# Editing a nanobody against ClpS

The target was the ATP-dependent Clp protease adapter protein ClpS, from the PVC group of bacteria: MAVVATEQQIAQDPAQTKLRPAKLWHVILLDDDDHTYDYVIEMLMELFAHSMETAFKMAQEVDNDGRVIVDTTTLERAELKRDQIHAYGRDWRLERSKGSMSARIEPTP

The starting binder was a nanobody of 118 residues: QVQLQESGGGLVQPGGSLRLSCAASGFTLDDYFMSWVRQAPGEGREWVSSIVPGGDTTYYADSVKGRFTIARDNVKNTLYLLMDSLKSDDTAVYYCARLGRMKEGFSWGQGTQVTVSS

Backbone model:
């Protein structure tokens, strides 16, 4: 179980400035109809080392909800993972597939 | 026309075995990820097992690993789930599913009931 550490408040002057843990970022996969479940599952297992069970659930979630959080990590790693999704390529199973799926990153709340 | 028809379910005692079959028509099984999914009364659908297209790589949910075996017969175009050491928690309707294009959902069969009860 990952435990999010709570930093104690640090005051520097009358205008209080809080020190916070480094903000994490979500990597978000967006749905489309130019890719198969097969493609999504294979990509998630390869790029994120997700188990088959996790990748299957994530593919269903993006299909049902239009988006799914596939990783939560540091900004630099999230940018790398987004770029890897964008470079993964077309779905060879579908003639109409012309490129990769779309992803974005968002800071955690 | 894509069709999937599950069969082979039934009532068994704990520790028993069953073989489920899924006859497919309208497509070639070997071209798709094929999956078994189950649904117990009052529960959502739970992924059980998958087999990769064109190969022998198989995957299992932790709850069934070591007890269930997924297999494909490309001559008969039929998917199997060999279930051993059955437990009461395995009681569910079992569905054969073809994974497909996003936004088109899965193709499912009618399901076959498995009941494990003493």
């Amino acid at each position: 179980m990952a435990v999010v550490a709570t930093e104690q408040q640090i005051a520097q002057d009358p205008a209080q400035t809080k020190l916070r843990p480094a903000k994490l970022w979500h990597v978000i996969l967006l749905d489309d109809d130019d890719h198969t479940y097969d493609y999504v599952i294979e990509m998630l297992m390869e790029l994120f080392a997700h188990s088959m069970e996790t990748a299957f659930k994530m593919a269903q979630e993006v299909d049902n909800d239009g988006r799914v959080i596939v990783d939560t990590t540091t900004l630099e790693r999230a940018e790398l993972k987004r770029d890897q999704i964008h470079a993964y390529g077309r779905d060879w199973r579908l003639e109409r597939s012309k490129g990769s799926m779309s992803a974005r990153i968002e800071p955690t709340p | 026309q894509v069709q999937l028809q599950e069969s082979g379910g039934g009532l068994v005692q704990p520790g028993g075995s069953l073989r489920l079959s899924c006859a497919a028509s309208g497509f070639t099984l070997d071209d798709y990820f094929m999956s078994w999914v189950r649904q117990a009364p009052g529960e959502g659908r739970e992924w059980v097992s998958s087999i990769v297209p064109g190969g022998d790589t198989t995957y299992y949910a932790d709850s069934v690993k070591g007890r269930f075996t997924i297999a494909r017969d490309n001559v008969k175009n039929t998917l199997y789930l060999l279930m051993d050491s059955l437990k009461s928690d395995d009681t569910a309707v079992y569905y054969c599913a073809r994974l497909g294009r996003m936004k088109e959902g899965f193709s499912w069969g009618q399901g076959t009931q498995v009941t494990v009860s003493s």

The site centered on a helical, largely hydrophobic patch of the target that included Tyr37, Val40, Met45, Met52 and Phe56. Beside it lay an acidic loop, Asp31 to Asp33, and a loop bearing Arg93, Leu94 and Arg96. Residues are numbered sequentially along each chain, not by an antibody scheme.

All structures and binding effects described here were computed, and none was measured. Each mutant was compared with its parent, the best design up to that point.

## The helical face around target Met52 and Phe56

The first mutant was Y32N+F106H. Binder Tyr32 in CDR1 had only grazed target Asp38, while Phe106 in CDR3 had rested against target Tyr37, Phe56 and Gln60. For this binder, the pair was predicted to hinder binding, and it was dropped. Asn32 made no lasting contact, and His106 kept only target Tyr37. A smaller, more polar ring may have suited this aromatic patch less well, though neither edit was tested alone.

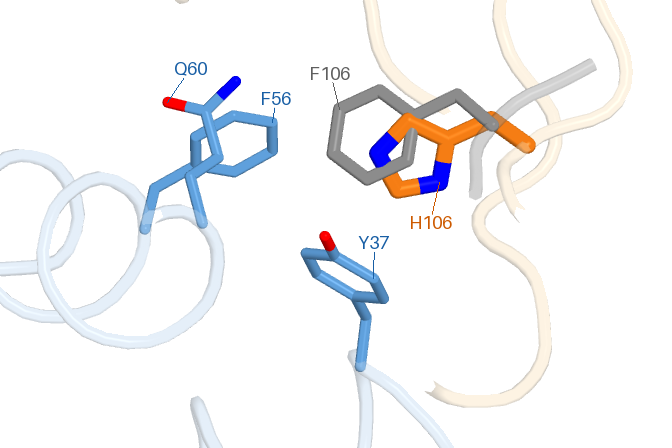
F106H beside target Tyr37, Phe56 and Gln60, with the old side chain in gray, the new one in orange and target residues in blue. These views use one predicted model apiece and draw its polar contacts as dashes; the discussion ignores those that don't recur across predictions.

S35D changed a CDR1 serine that lightly touched target Phe56. When it was introduced, predicted binding weakened sharply, and the parent stayed. The mutant could not be placed reliably on the target. A carboxylate beside a phenyl ring would probably shed water without gaining a charged partner, which is costly.

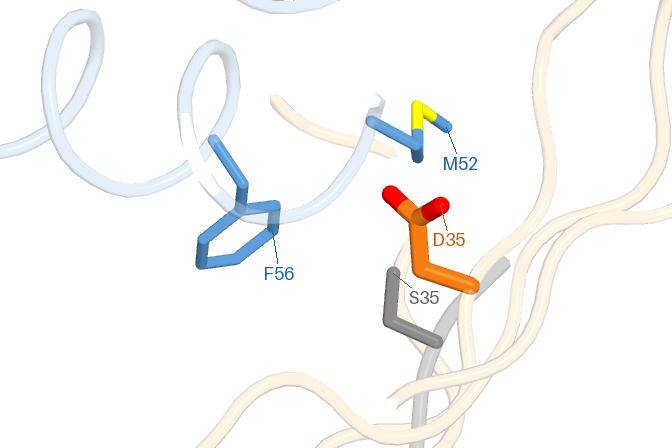
S35D with target Met52 and Phe56.

Y59R replaced a CDR2 tyrosine that lay against target Met45 and Met52. With this edit, the binder ended up binding worse in the prediction, so Tyr59 was retained. Its position on the target was uncertain, but the two methionines plausibly preferred an aromatic face to a charged group.

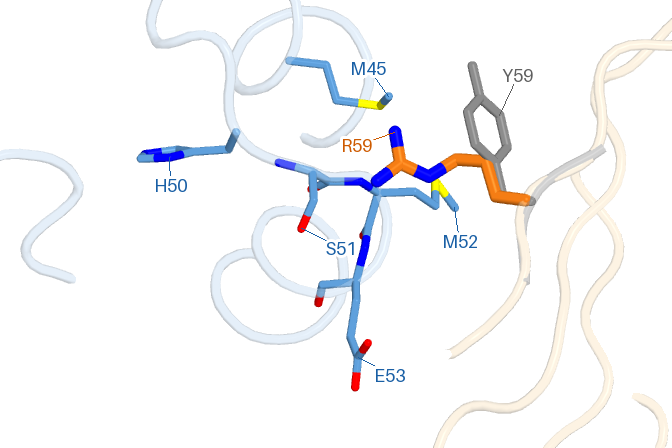
Y59R laid onto the parent's pose, near target Met45, Met52 and Glu53.

In S50Y+G100L, binder Ser50 had brushed target Met52 and Phe56, and Gly100 had shared a backbone hydrogen bond with target Tyr37. On introducing both edits, we saw much looser computed binding, and neither was kept. No dependable arrangement emerged. Both edits enlarged small residues at the interface, so crowding was a possible cause.

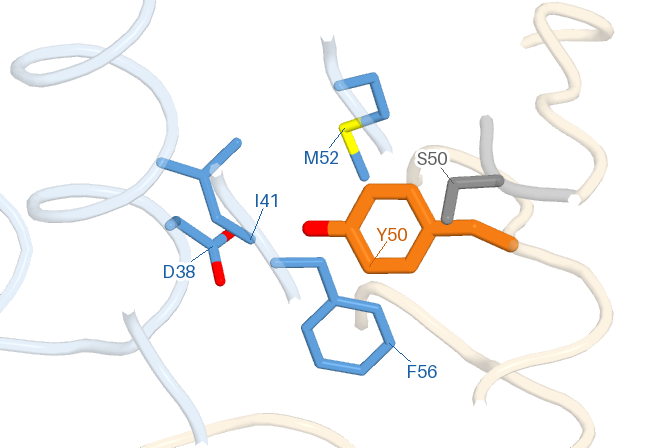
S50Y among target Asp38, Ile41, Met52 and Phe56.

## CDR3 and the target's charged loops

M102L altered a CDR3 methionine that touched target Thr36, Tyr37, Val40, Val62 and Asp63 and formed a backbone hydrogen bond with target His35. It yielded a binder predicted to grip the target more firmly, which became the parent. Leu102 kept the hydrogen bond and the contacts with target Tyr37, Val40 and Asp63. No added contact explained the gain; perhaps the less flexible leucine gave up less freedom on binding.

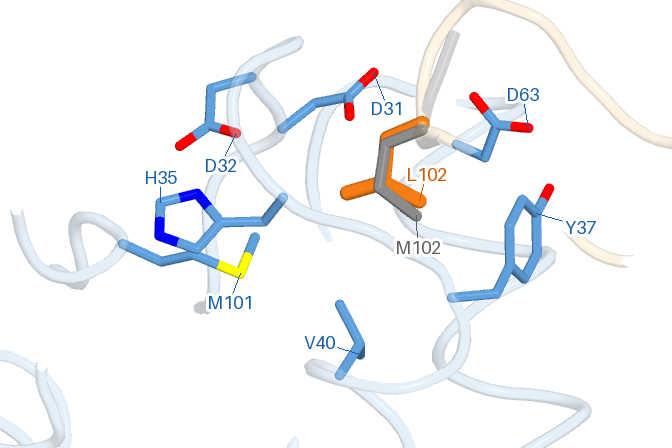
M102L with target His35, Tyr37, Val40 and Asp63.

L102K+K103Y changed that leucine along with binder Lys103, which lay along target Asp31 to Asp33 and hydrogen-bonded through its backbone to target Asp63. Taken as a pair, the edits appeared to strongly disfavor modelled binding and were discarded. The complex was too uncertain to interpret. Placing a charge near target Val40, or removing one from beside the acidic loop, could each have hurt.

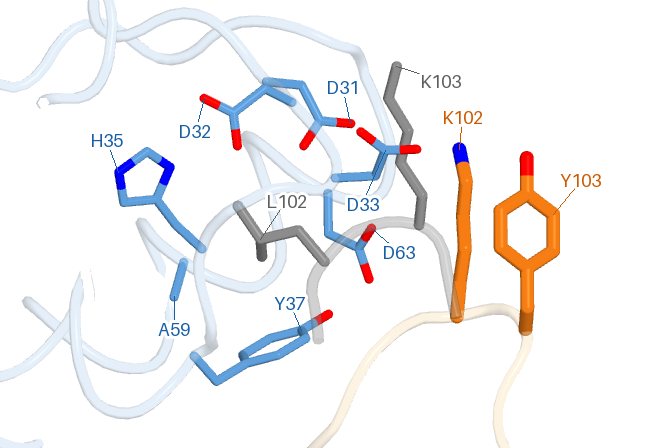
L102K+K103Y laid onto the parent's pose, near target Asp31 to Asp33, Tyr37 and Asp63.

G100L was then tried alone, at the glycine whose backbone bonded to target Tyr37. For this binder, it was predicted to hinder binding, and Gly100 stayed. The hydrogen bond survived, but leucine added no contact, and binder Arg101 exchanged packing against target Asp33 for Thr36. Glycine may have allowed a loop shape that leucine strained.

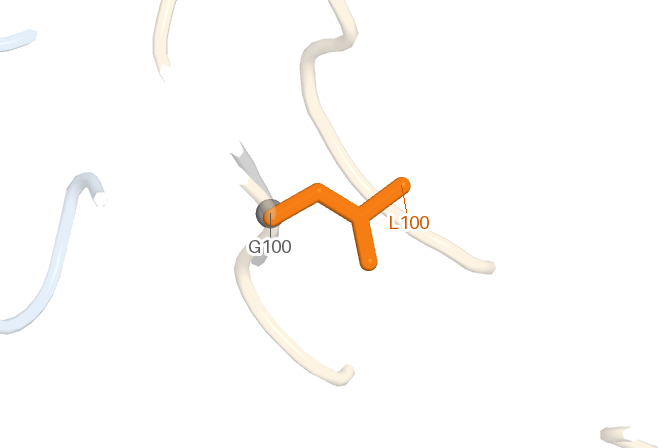
G100L, with no target residue near enough to be drawn.

P53R+R101E paired edits in CDR2 and CDR3. Binder Pro53 had no stable contact. Arg101 had a salt bridge and a hydrogen bond to target Asp33, and touched target Leu94 and the similarly charged Arg96. When the pair was introduced, predicted binding improved, and both edits were carried forward. Arg53 formed a salt bridge with target Asp38, although it also lay against the positive Arg93. Glu101 still touched target Leu94 and now formed a salt bridge with Arg96. Better charge matching was a likely reason, but this mutant could not divide the credit.

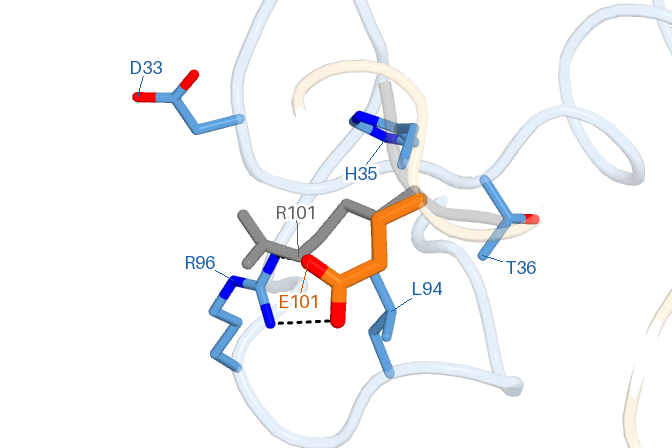
R101E with target Asp33, Leu94 and Arg96.

G100R+L102S changed the residues whose backbones bonded to target Tyr37 and His35; Leu102 also touched target Tyr37, Val40, Val62 and Asp63. As for this pair, the binder ended up with far worse predicted binding, and the parent stood. No trustworthy placement was found. Loss of glycine's flexibility and of leucine's hydrophobic bulk were both plausible causes.

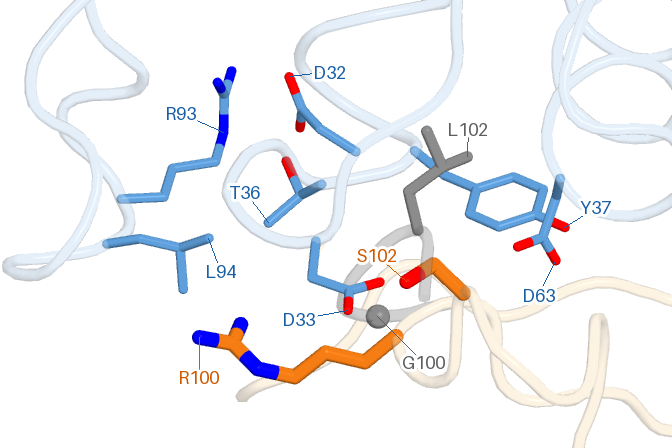
G100R+L102S near target Asp33, Tyr37, Asp63 and Arg93.

In K103S+G105V, binder Lys103 had touched target Asp33 while sitting near the positive Arg96, and Gly105 had skimmed target Tyr37 and Asp63. With both edits in place, we saw much looser computed binding, so they were set aside. The binding geometry was unresolved. Serine may have forfeited attraction to the acidic loop, or valine may have distorted CDR3.

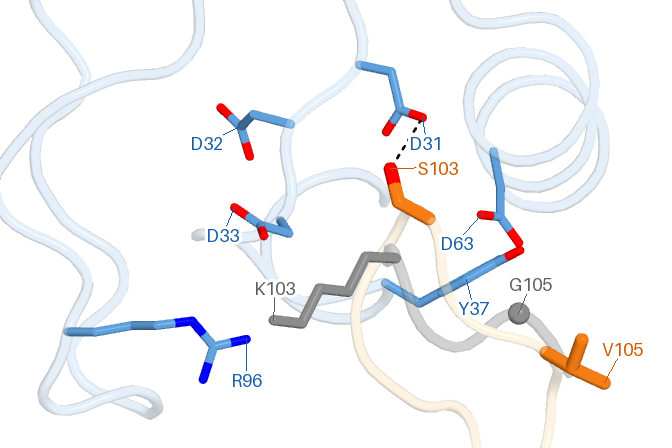
K103S+G105V near target Asp33, Tyr37, Asp63 and Arg96.

G100L returned on the parent carrying Arg53 and Glu101, where Gly100 still bonded to the backbone of target Tyr37. It yielded a binder expected to grip far less firmly and was rejected. The hydrogen bond persisted, and binder Lys103 gained contacts with target Asp32 and Asp63, but binder Ser35 and Val37 lost their packing against target Phe56. This suggested that a change in CDR3 could disturb the fit at the helical face.

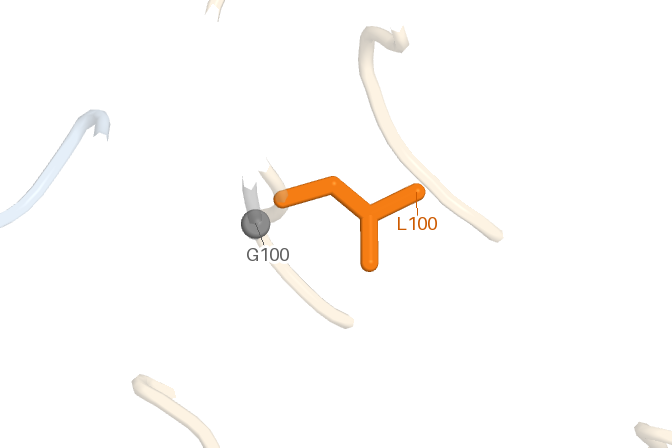
G100L in this parent, with no target residue within drawing distance.

R53H+E101Y replaced the binder residues that formed salt bridges with target Asp38 and Arg96. Taken together, the edits appeared to strongly disfavor computed binding, and the parent was kept. His53 hydrogen-bonded to target Arg93, and Tyr101 leaned on target Thr36 and Leu94. These contacts apparently did not make up for the lost salt bridges and the lost packing of binder Ser35 against target Phe56.

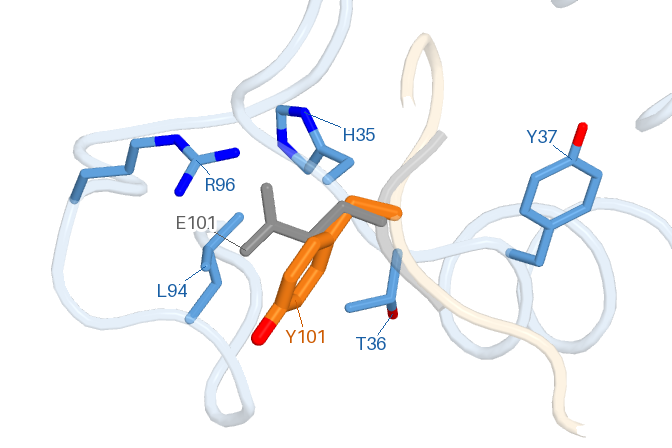
E101Y with target Thr36, Leu94 and Arg96.

L102Y put an aromatic ring where leucine had nestled among target Tyr37, Val40, Val62 and Asp63. For this binder, the edit was predicted to hinder binding greatly, and Leu102 remained. The mutant had no convincing position on the target. A space that accepted methionine and leucine was probably too tight for a rigid phenol ring.

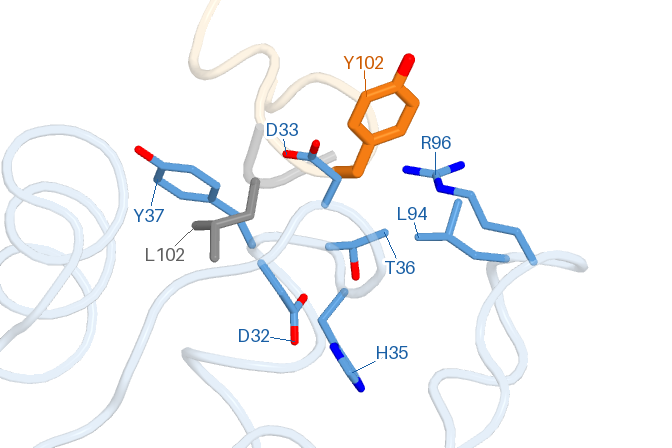
L102Y near target His35, Thr36 and Tyr37.

## Around target Tyr37 and Asp38

In F33L+F106I, binder Phe33 had touched target Ile41 and Met52, and Phe106 had touched target Tyr37, Phe56 and Gln60. Once both edits were introduced, modelled binding improved, and this mutant became the parent. Leu33 lay against target Asp38, while Ile106 kept target Tyr37 and Gln60. The contacts did not explain the gain, though smaller hydrophobic side chains at one or both positions may have eased the fit.

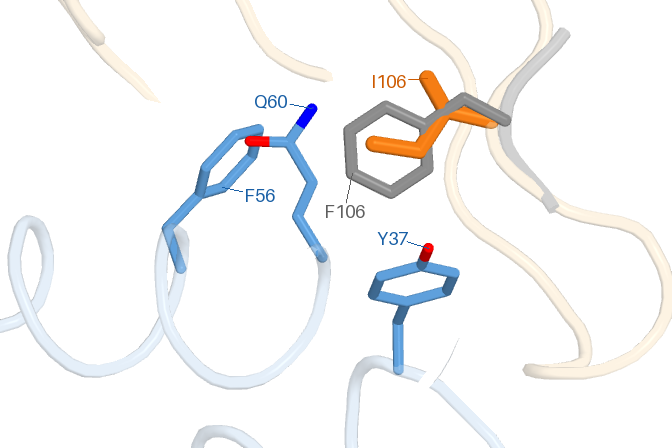
F106I with target Tyr37, Phe56 and Gln60.

S35L+I106L edited binder Ser35, which rested on target Phe56, and the new isoleucine beside target Tyr37 and Gln60. Here the binder ended up binding far worse in the prediction, and neither edit was adopted. Leu35 still met target Phe56, and Leu106 traded target Gln60 for Phe56, while binder Val37 lost its contact with that ring. The leucines may have crowded it.

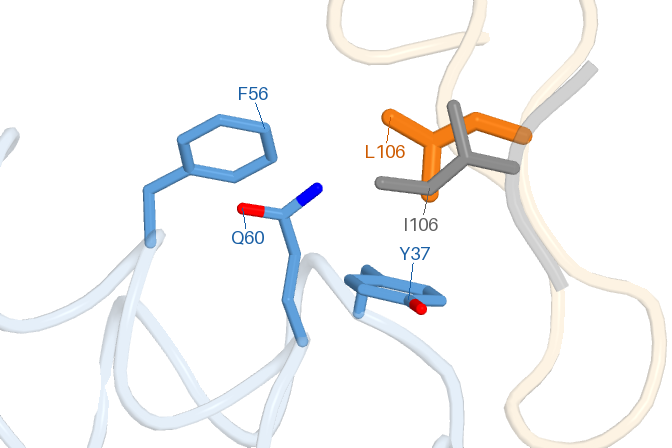
I106L with target Tyr37, Phe56 and Gln60.

E101R restored the original arginine where glutamate had touched target Leu94 and paired with Arg96. On introducing it, we saw roughly steady predicted binding, and the parent kept Glu101. Arg101 hydrogen-bonded to the backbone of target Asp33, and binder Lys103 regained contacts with target Asp31, Asp32 and Asp63, perhaps offsetting the lost salt bridge. This hinted that P53R had mattered more in the earlier pair, although the parent had since changed.

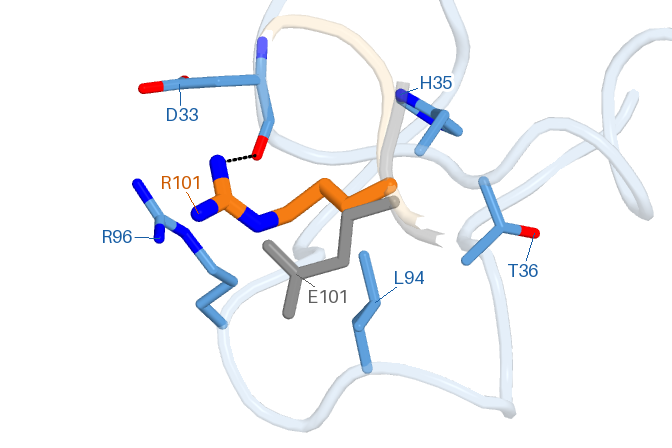
E101R with target Asp33, Leu94 and Arg96.

S35V again changed the serine against target Phe56. It yielded a binder computed to grip about as firmly as the parent, so Ser35 stayed. Val35 only grazed that ring, while binder Leu33 and Ser50 gained contact with target Met52. The position seemed to accept a small, uncharged side chain, polar or not.

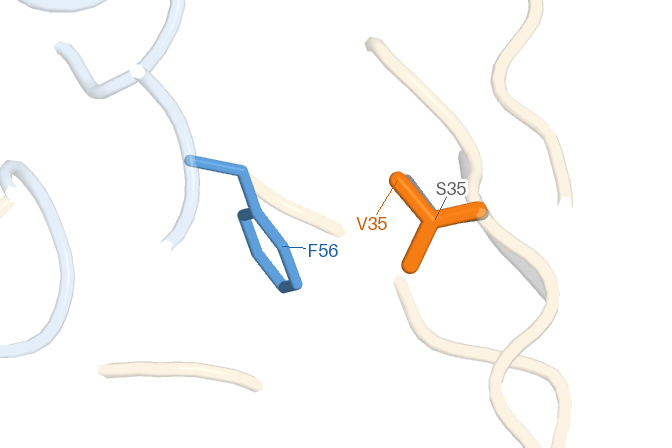
S35V beside target Phe56.

L99R replaced a CDR3 leucine that lay against target Tyr37 and Phe56. Taken on its own, it appeared to strongly disfavor predicted binding and was dropped. No reliable complex emerged. Arginine probably brought a long, charged side chain into a spot suited to hydrophobic packing.

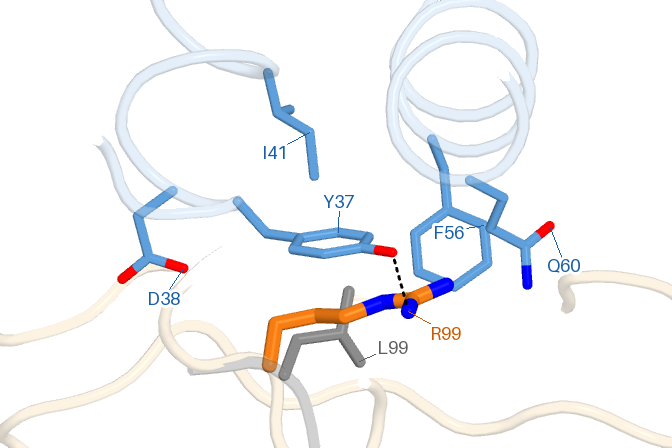
L99R among target Tyr37, Asp38, Ile41, Phe56 and Gln60.

L33W+R53F changed two binder residues at target Asp38: Leu33 touched it, and Arg53 formed a salt bridge with it. For this binder, the pair was predicted to hinder binding severely, and the parent stood. Trp33 hydrogen-bonded to target Asp38 and reached Ile41, Glu42 and Met52, while Phe53 lay against target Arg93. The lost salt bridge or the bulk of tryptophan may have outweighed the broader contact.

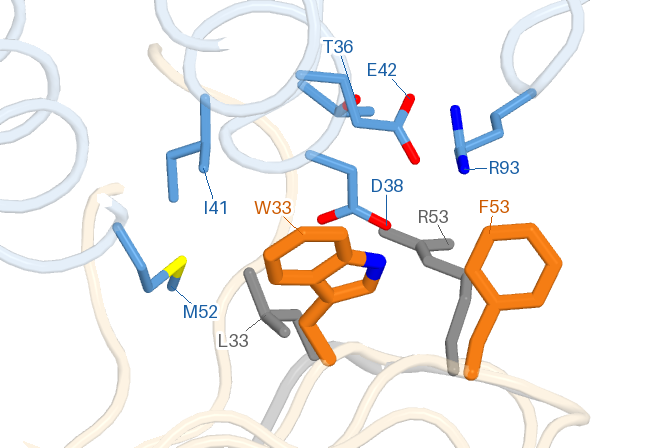
L33W+R53F with target Asp38, Ile41, Glu42, Met52 and Arg93.

## The interface as a whole

The best design carried F33L+P53R+R101E+M102L+F106I and was predicted to bind far better than the starting nanobody: QVQLQESGGGLVQPGGSLRLSCAASGFTLDDYLMSWVRQAPGEGREWVSSIVRGGDTTYYADSVKGRFTIARDNVKNTLYLLMDSLKSDDTAVYYCARLGELKEGISWGQGTQVTVSS

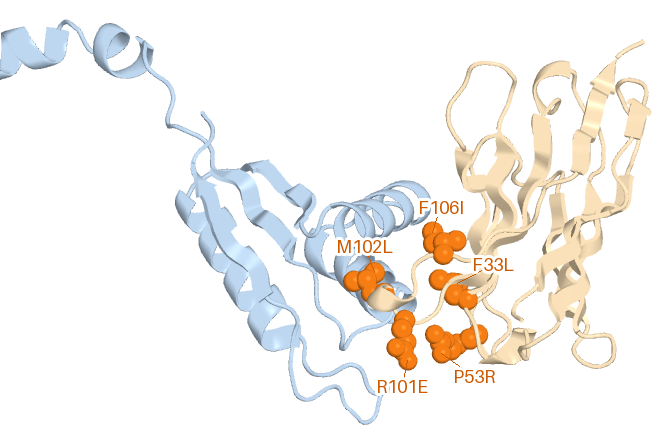
The whole final complex, with the target in pale blue, the binder in pale orange and side chains that differ from the start as orange spheres.

The predictions favored hydrophobic cover for the target's helical face. Binder Tyr59 lay over the methionines and Leu99 against target Tyr37 and Phe56, and arginine was disfavored at both. Framework Trp47 and Val37 also contacted this face but were never varied. Binder position 35 did best with small, neutral serine or valine, and Leu33 with Ile106 was preferred as a pair to two phenylalanines.

In CDR3, the predictions favored glycine at 100 and leucine at 102, whose backbones bonded to target Tyr37 and His35. At the charged edge, they favored designs with binder Arg53 beside target Asp38 and binder Lys103 beside the acidic loop, though both positions were only edited in pairs. Binder position 101 accepted glutamate or arginine. The changes to avoid were charge on the hydrophobic patch and added bulk at binder positions 100 and 102, and more contact alone was no guide to better predicted binding.